# Fitting a helical minibinder to an Opitutae monooxygenase

A phenylalanine sits in the middle of this site on the antibiotic biosynthesis monooxygenase from Opitutae, with an acidic helix to one side and a loop and strand to the other. A 63-residue minibinder lies across them. Nothing here is measured: structures and binding outcomes alike are computed predictions.

Target: MSHIVILEGSVPTDKLEACVELFAKNRLADTKTYDGCQSCLGAVNKSESVITLWTQWESAEHFDRYMEWRTERGDFAEVLSYFIGEPRITRSKLFFS

Starting binder: MSEESLKLLFRLAKSFPPEVFLNNPRARRVAYRKYRLAKNASSEEVRRLYREARREIRRILAS

In silico complex, binder last:
Amino acid sequence: MSHIVILEGSVPTDKLEACVELFAKNRLADTKTYDGCQSCLGAVNKSESVITLWTQWESAEHFDRYMEWRTERGDFAEVLSYFIGEPRITRSKLFFS
Amino acid sequence: MSEESLKLLFRLAKSFPPEVFLNNPRARRVAYRKYRLAKNASSEEVRRLYREARREIRRILAS
């Protein structure tokens, strides 16, 4: 059963465009092509200055391996540092698609 | 993996300039090891692992 990871967080208004660009060009491009990634969507609510990421994985283990790889690269910190406070992160099993 | 384990990485990202992880393999290795231990850990254990990682990385940066 596919594994869904959703991240949602607020970004300072004056940094929103840079944050969206960093996610799109450098982080989500890698994520989209990583083994077991089935879908990788990023959305921005400009009026609320909120970014939402929706990723779908073959399994929880595929996501876990992806996160280990991301951590070993060391590039997780820059993008996460944009968020005001802790982003909301949920992990779910896909029950319909 | 526990829902809390990703919070370890977020807290580390806020505790240090991002170039620490980009430019320091020892710091990345600490983050990696603690993240792996956090995958099945309780909230309390995740907080402890974060504090340990923060302390270890500070030591690396001071050396």

That phenylalanine is target F76. Binder helices 1 and 2 approach it, helix 1 also reaches target E86, P87 and I89, and helix 3 follows the acidic helix around target E68. In what follows, residues numbered above 60 are the target's and the rest are the binder's unless stated. Each variant is compared with its parent, the best design so far.

## 1. M1R, L9M, F10Y

If you make M1R, L9M and F10Y, predicted binding goes down. R1 loses the methionine's contact with D64, M9 reaches T71 as well as F76, and Y10 adds hydrogen bonds to the backbone of G85 and E86. Burying a hydroxyl may cost more than those bonds repay, but the three effects cannot be separated.

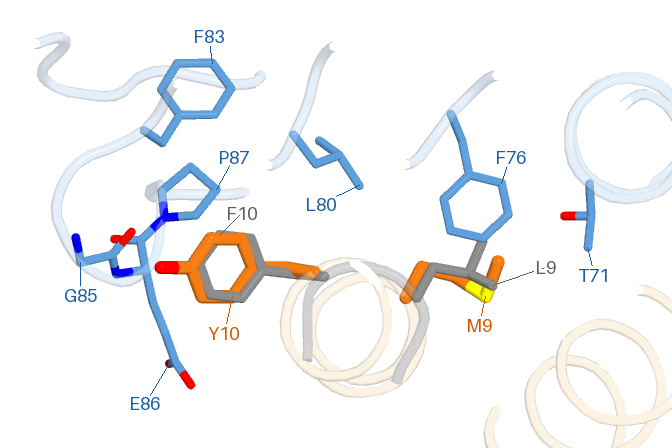
F10Y and L9M near target T71, F76, G85 and E86, with old side chains gray, new ones orange and target residues blue. In every panel, a dashed line is a polar contact in that particular model; the text goes by what most predictions agree on, which may be fewer bonds.

## 2. L9F, R28I

The L9F, R28I variant likely binds far more loosely than the parent. There, L9 rests on F76 and R28 hydrogen-bonds to the E72 backbone, which an isoleucine side chain cannot do. The variant cannot be placed reliably, so its contacts are unknown.

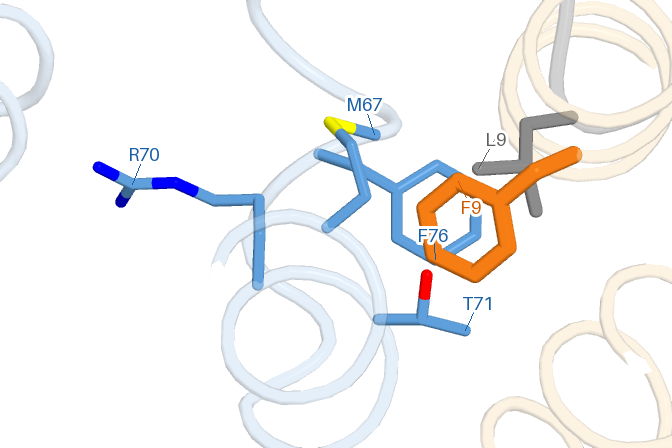
L9F laid onto the parent's pose, beside target M67, R70, T71 and F76.

## 3. S5Y, F10M, Y35F

With S5Y, F10M and Y35F, the binder likely ranks above the parent, and it becomes the new parent. S5 has no lasting contact, whereas Y5 is long enough to hydrogen-bond to D64 and R91, a plausible source of the gain. M10 trades G85 for the hydrophobic I89, and F35 keeps M67 and E68 without the hydroxyl.

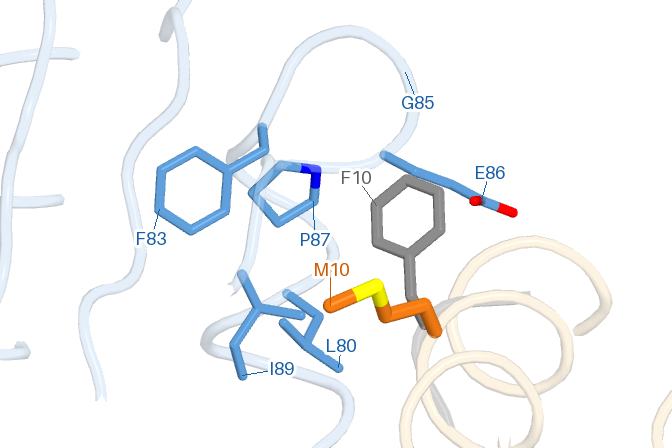
F10M beside target G85, E86, P87 and I89.

## 4. L9S, R11K, A31Y

For L9S, R11K and A31Y, the predicted verdict is a badly impaired binder. Serine gives up leucine's packing against T71 and F76, and K11 only grazes E86, arginine's salt-bridge partner. Y5 also loses its hydrogen bonds. Y31 meets T71 more fully than alanine does, apparently too little to compensate.

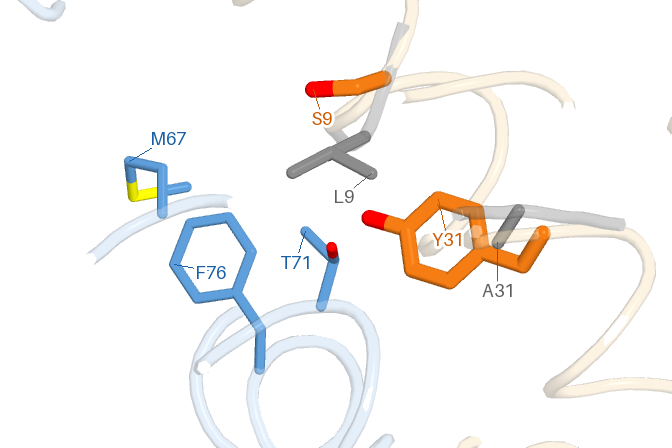
L9S and A31Y beside target M67, T71 and F76.

## 5. Y5R, F21Y, F35L

If Y5R, F21Y and F35L are made, binding is probably compromised. R5 leaves D64 and R91 for M67 and a salt bridge with E68, while K39 loses its own bridge to E68. Y21 keeps the same neighbours and L35 adds T71, so I suspect the rearrangement at position 5.

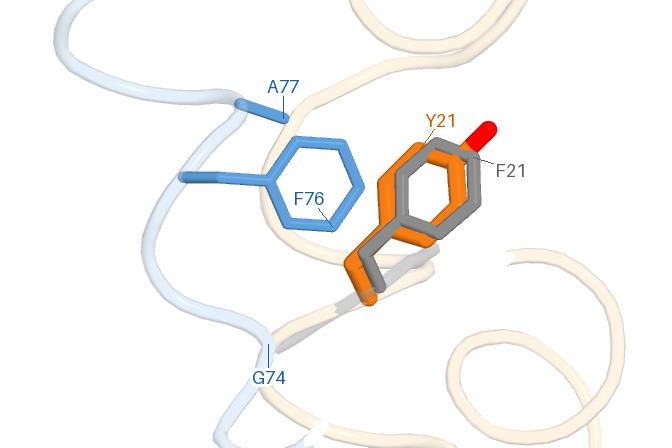
F21Y beside target G74, F76 and A77.

## 6. Y5F, M10H

Y5F with M10H seems to hurt predicted binding badly. Lacking the hydroxyl, F5 cannot hydrogen-bond to D64 or R91 and settles on F63 and M67, which L6 vacates. H10 bonds to the G85 backbone and touches L80 but loses I89. Its polar ring may suit this greasy spot poorly.

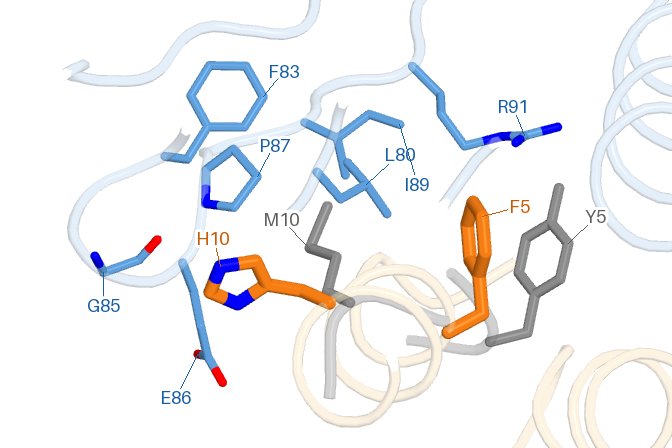
M10H and Y5F with target L80, G85, I89 and R91.

## 7. M10Q, R11K, L22V

Make M10Q, R11K and L22V, and computed binding drops sharply. Q10 exchanges packing against P87 and I89 for a hydrogen bond to the P87 backbone, probably a poor trade. K11 again fails to keep the E86 salt bridge, and the shorter V22 leaves D75 and only brushes G74.

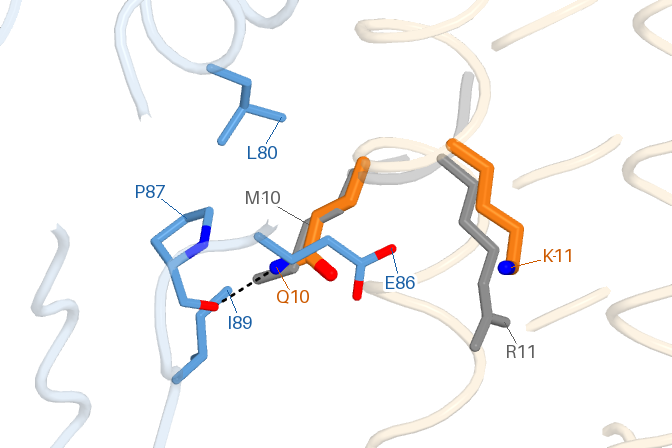
M10Q and R11K beside target E86, P87 and I89.

## 8. R28A, F35E

The R28A, F35E variant is expected to bind much more loosely, and no dependable pose emerges. Alanine removes the side chain that bonds to the E72 backbone. Glutamate replaces a ring lying on M67 and E68, and its charge may be repelled by that acidic helix.

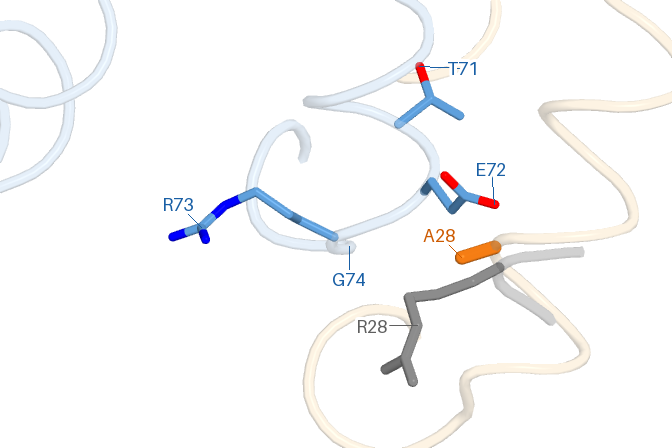
R28A laid onto the parent's pose, beside target E72, R73 and G74.

## 9. P18T, F21L

With P18T and F21L, the binder likely ranks far below the parent. In the parent, P18 lies against A77 and E78 while F21 covers G74, F76 and A77. The variant's placement is uncertain, so I can only infer that helix 2 fits better with these rings.

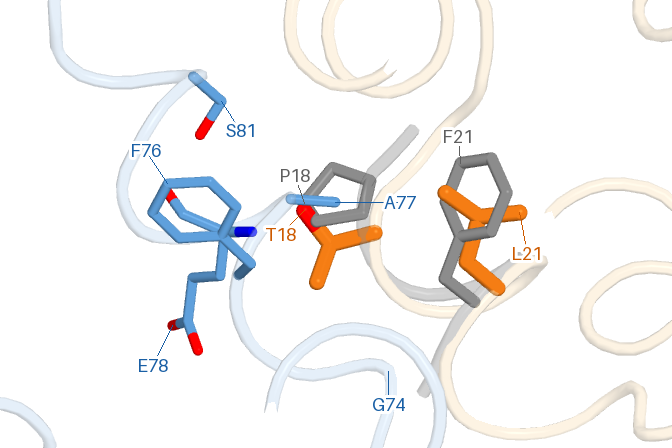
P18T and F21L with target G74, F76, A77 and E78.

## 10. R11K, F21I, L22W

The computed verdict on R11K, F21I and L22W is a severely impaired binder. The substitutions alter the parent's partner for E86, its ring against F76 and its contact with D75. Branched isoleucine and bulky tryptophan may fit poorly, but there is no trustworthy pose to check.

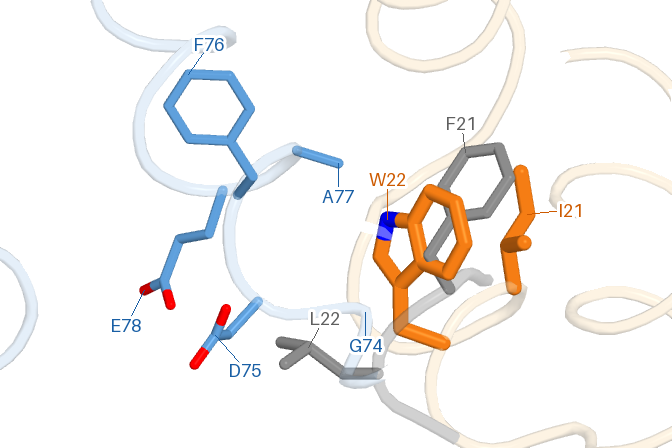
L22W and F21I with target G74, D75, F76 and A77.

## 11. L9F, F21L

If L9F and F21L are combined, binding is probably much weakened. F9 keeps T71 and F76 and adds M67, but L21 retains only A77, losing G74 and F76. A ring at position 9 apparently cannot replace the one at 21, and may itself crowd the interface.

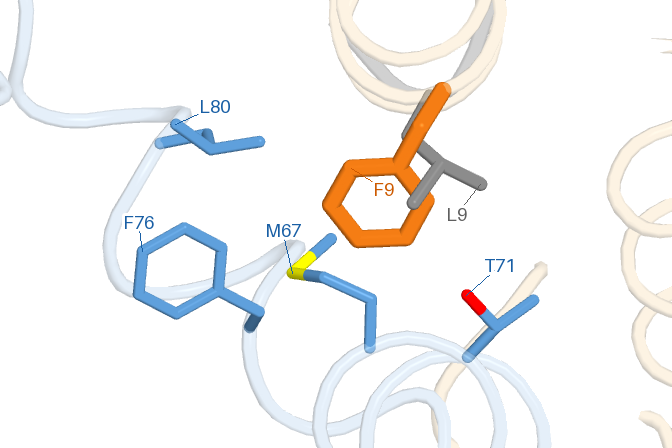
L9F beside target M67, T71, F76 and L80.

## 12. S2A, Y5T

S2A with Y5T appears to hurt modelled binding. A2 sits against R91, which serine only skims, but T5 has no persistent contact, and K14 loses its hold on G85. Threonine has a hydroxyl, yet presumably lacks the reach to link D64 and R91.

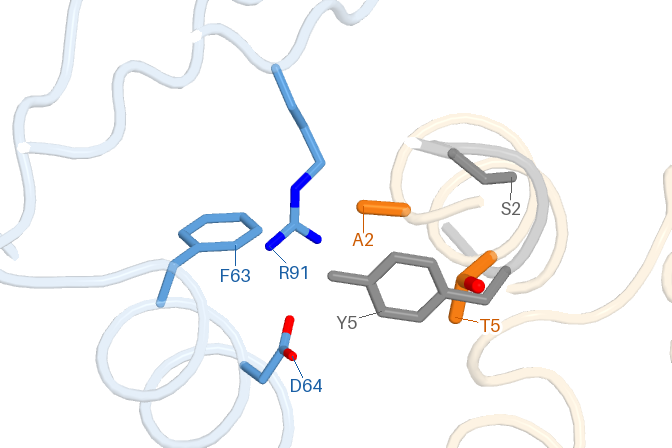
Y5T and S2A near target F63, D64 and R91.

## 13. L6I, M10F

If you make L6I and M10F, predicted binding goes up, and both are carried forward. I6 keeps F63 and I89 while releasing M67. F10 keeps methionine's contacts and adds target L7 and L80. The starting F10 lies only along G85, E86 and P87, so its changed neighbours may now let the ring sit deeper among hydrophobic side chains.

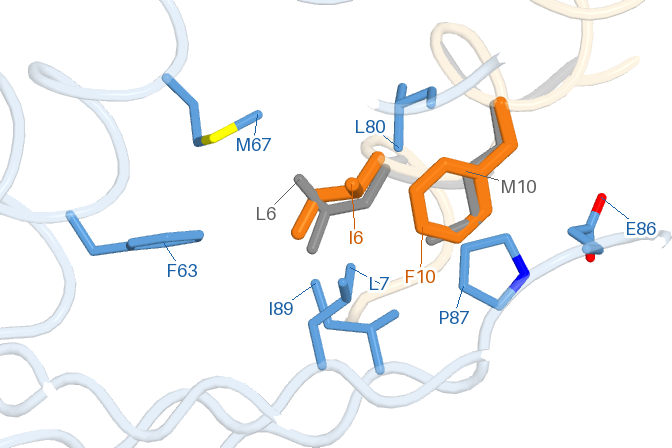
M10F and L6I among target L7, F63, L80, P87 and I89.

## 14. A13T, R28K

The A13T, R28K variant likely binds far more weakly than the parent. T13 trades L80 for F76 and S81, bringing a hydroxyl to a largely nonpolar patch and a branched side chain into a helix. K28 keeps G74 but loses R73, and Y5 loses its bond to D64. Either substitution could be responsible.

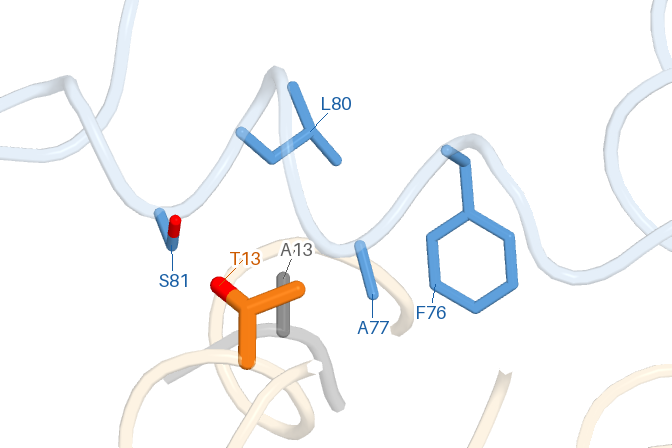
A13T beside target F76, A77, L80 and S81.

## 15. K14L, N40S

With K14L and N40S, the binder is predicted to rank below the parent. L14 touches G85 and E86 but cannot donate lysine's hydrogen bond to the F83 backbone. Position 40 has no stable contact before or after, making that lost bond the likelier cause.

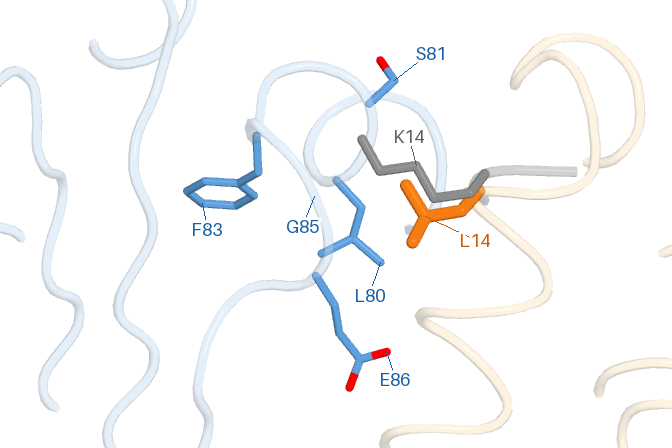
K14L beside target F83, G85 and E86.

## 16. I6F, P18A

For I6F and P18A, the prediction is a greatly impaired binder. F6 adds M67 and R91 to isoleucine's contacts, while S2 loses a backbone hydrogen bond to R91 and Y5 stops packing there. A18 keeps proline's partners, A77 and E78. Crowding near R91 or lost rigidity at 18 is possible, but the contacts do not explain so large a drop.

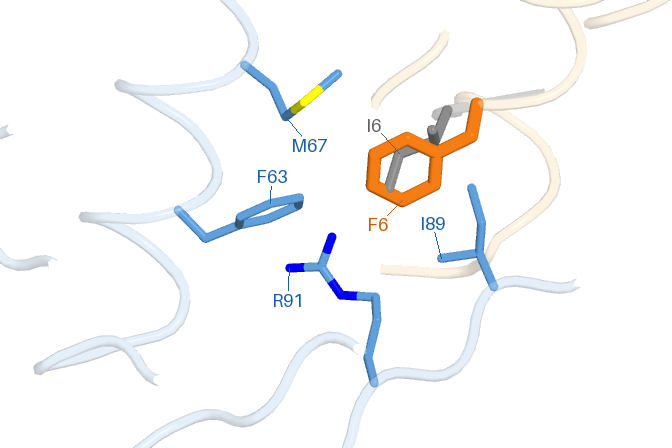
I6F among target F63, M67, I89 and R91.

## 17. A13L, Y32V

If A13L and Y32V are made, binding is probably improved, and this variant becomes the parent. L13 lies against F76 and L80, where alanine meets A77 and L80, and F10 now reaches F76 too. The smaller V32 keeps E72 and exchanges E68 for T71. Fuller nonpolar packing around F76 is a reasonable explanation, though neither substitution is tested alone.

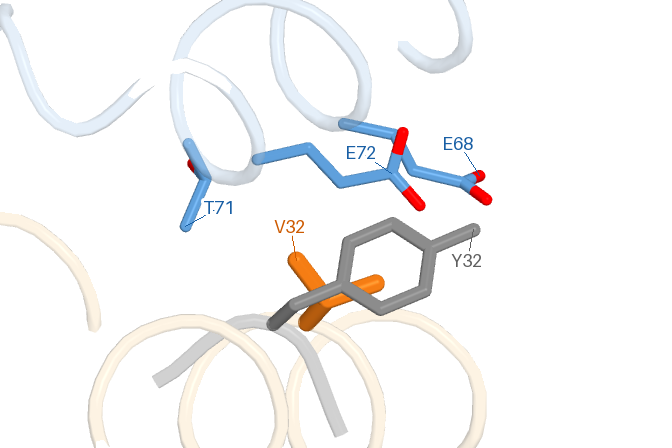
Y32V beside target E68, T71 and E72.

## 18. Y5E, R11E, P18E

Y5E, R11E and P18E together seem to hurt predicted binding severely. E5 loses tyrosine's bonds to D64 and R91, and E11 puts a like charge beside E86 in place of a salt bridge. E18 keeps proline's contacts, including the acidic E78. Extra negative charge probably suits this surface poorly.

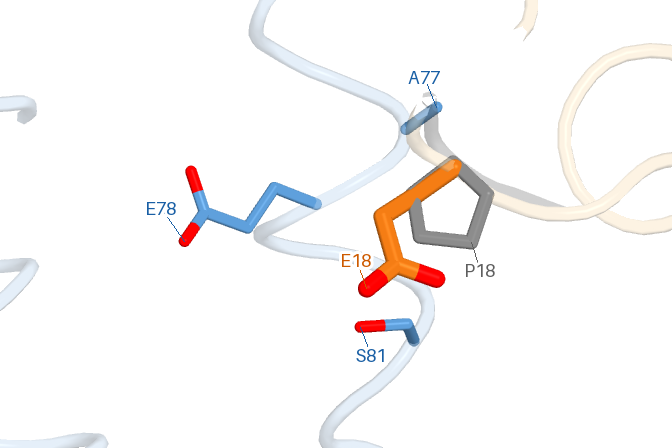
P18E beside target A77, E78 and S81.

## What this target wants from a binder

The best design is variant 17, predicted to bind far better than the start, with a confidently modelled interface. It carries S5Y, L6I, A13L, Y32V and Y35F, with position 10 back to phenylalanine.

Final binder: MSEEYIKLLFRLLKSFPPEVFLNNPRARRVAVRKFRLAKNASSEEVRRLYREARREIRRILAS

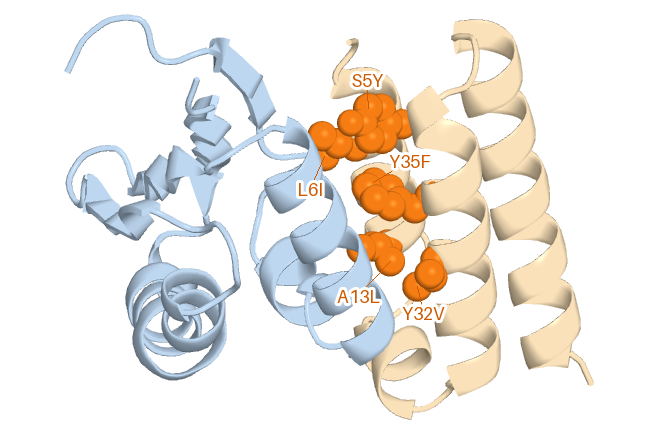
The final complex, with the target pale blue, the binder pale orange and side chains that differ from the start as orange spheres.

Every variant combines substitutions, so preferences at single positions are inferences. The predictions favor a hydrophobic face on helix 1: isoleucine at 6 against F63 and I89, phenylalanine at 10 among target L7, F76, L80 and I89, and leucine at 13 against F76 and L80. They also favor keeping L9, P18 and F21. Every variant replacing one of these fares worse, although L9 is not among the final contacts.

Around that core, they favor long polar side chains: tyrosine at 5 to link D64 and R91, arginine at 11 for E86, lysine at 14 for the backbone around F83, and arginine at 28 near the E72 backbone. Along the acidic helix, nonpolar V32 and F35 supply packing, while R36 and K39 form salt bridges.

They disfavor added acidic residues, polar replacements at 9, 10 or 13, phenylalanine at 6 or 9, and lysine in place of arginine at 11 or 28. A new hydrogen bond at position 10 never accompanies a predicted gain, so that side chain is best kept nonpolar.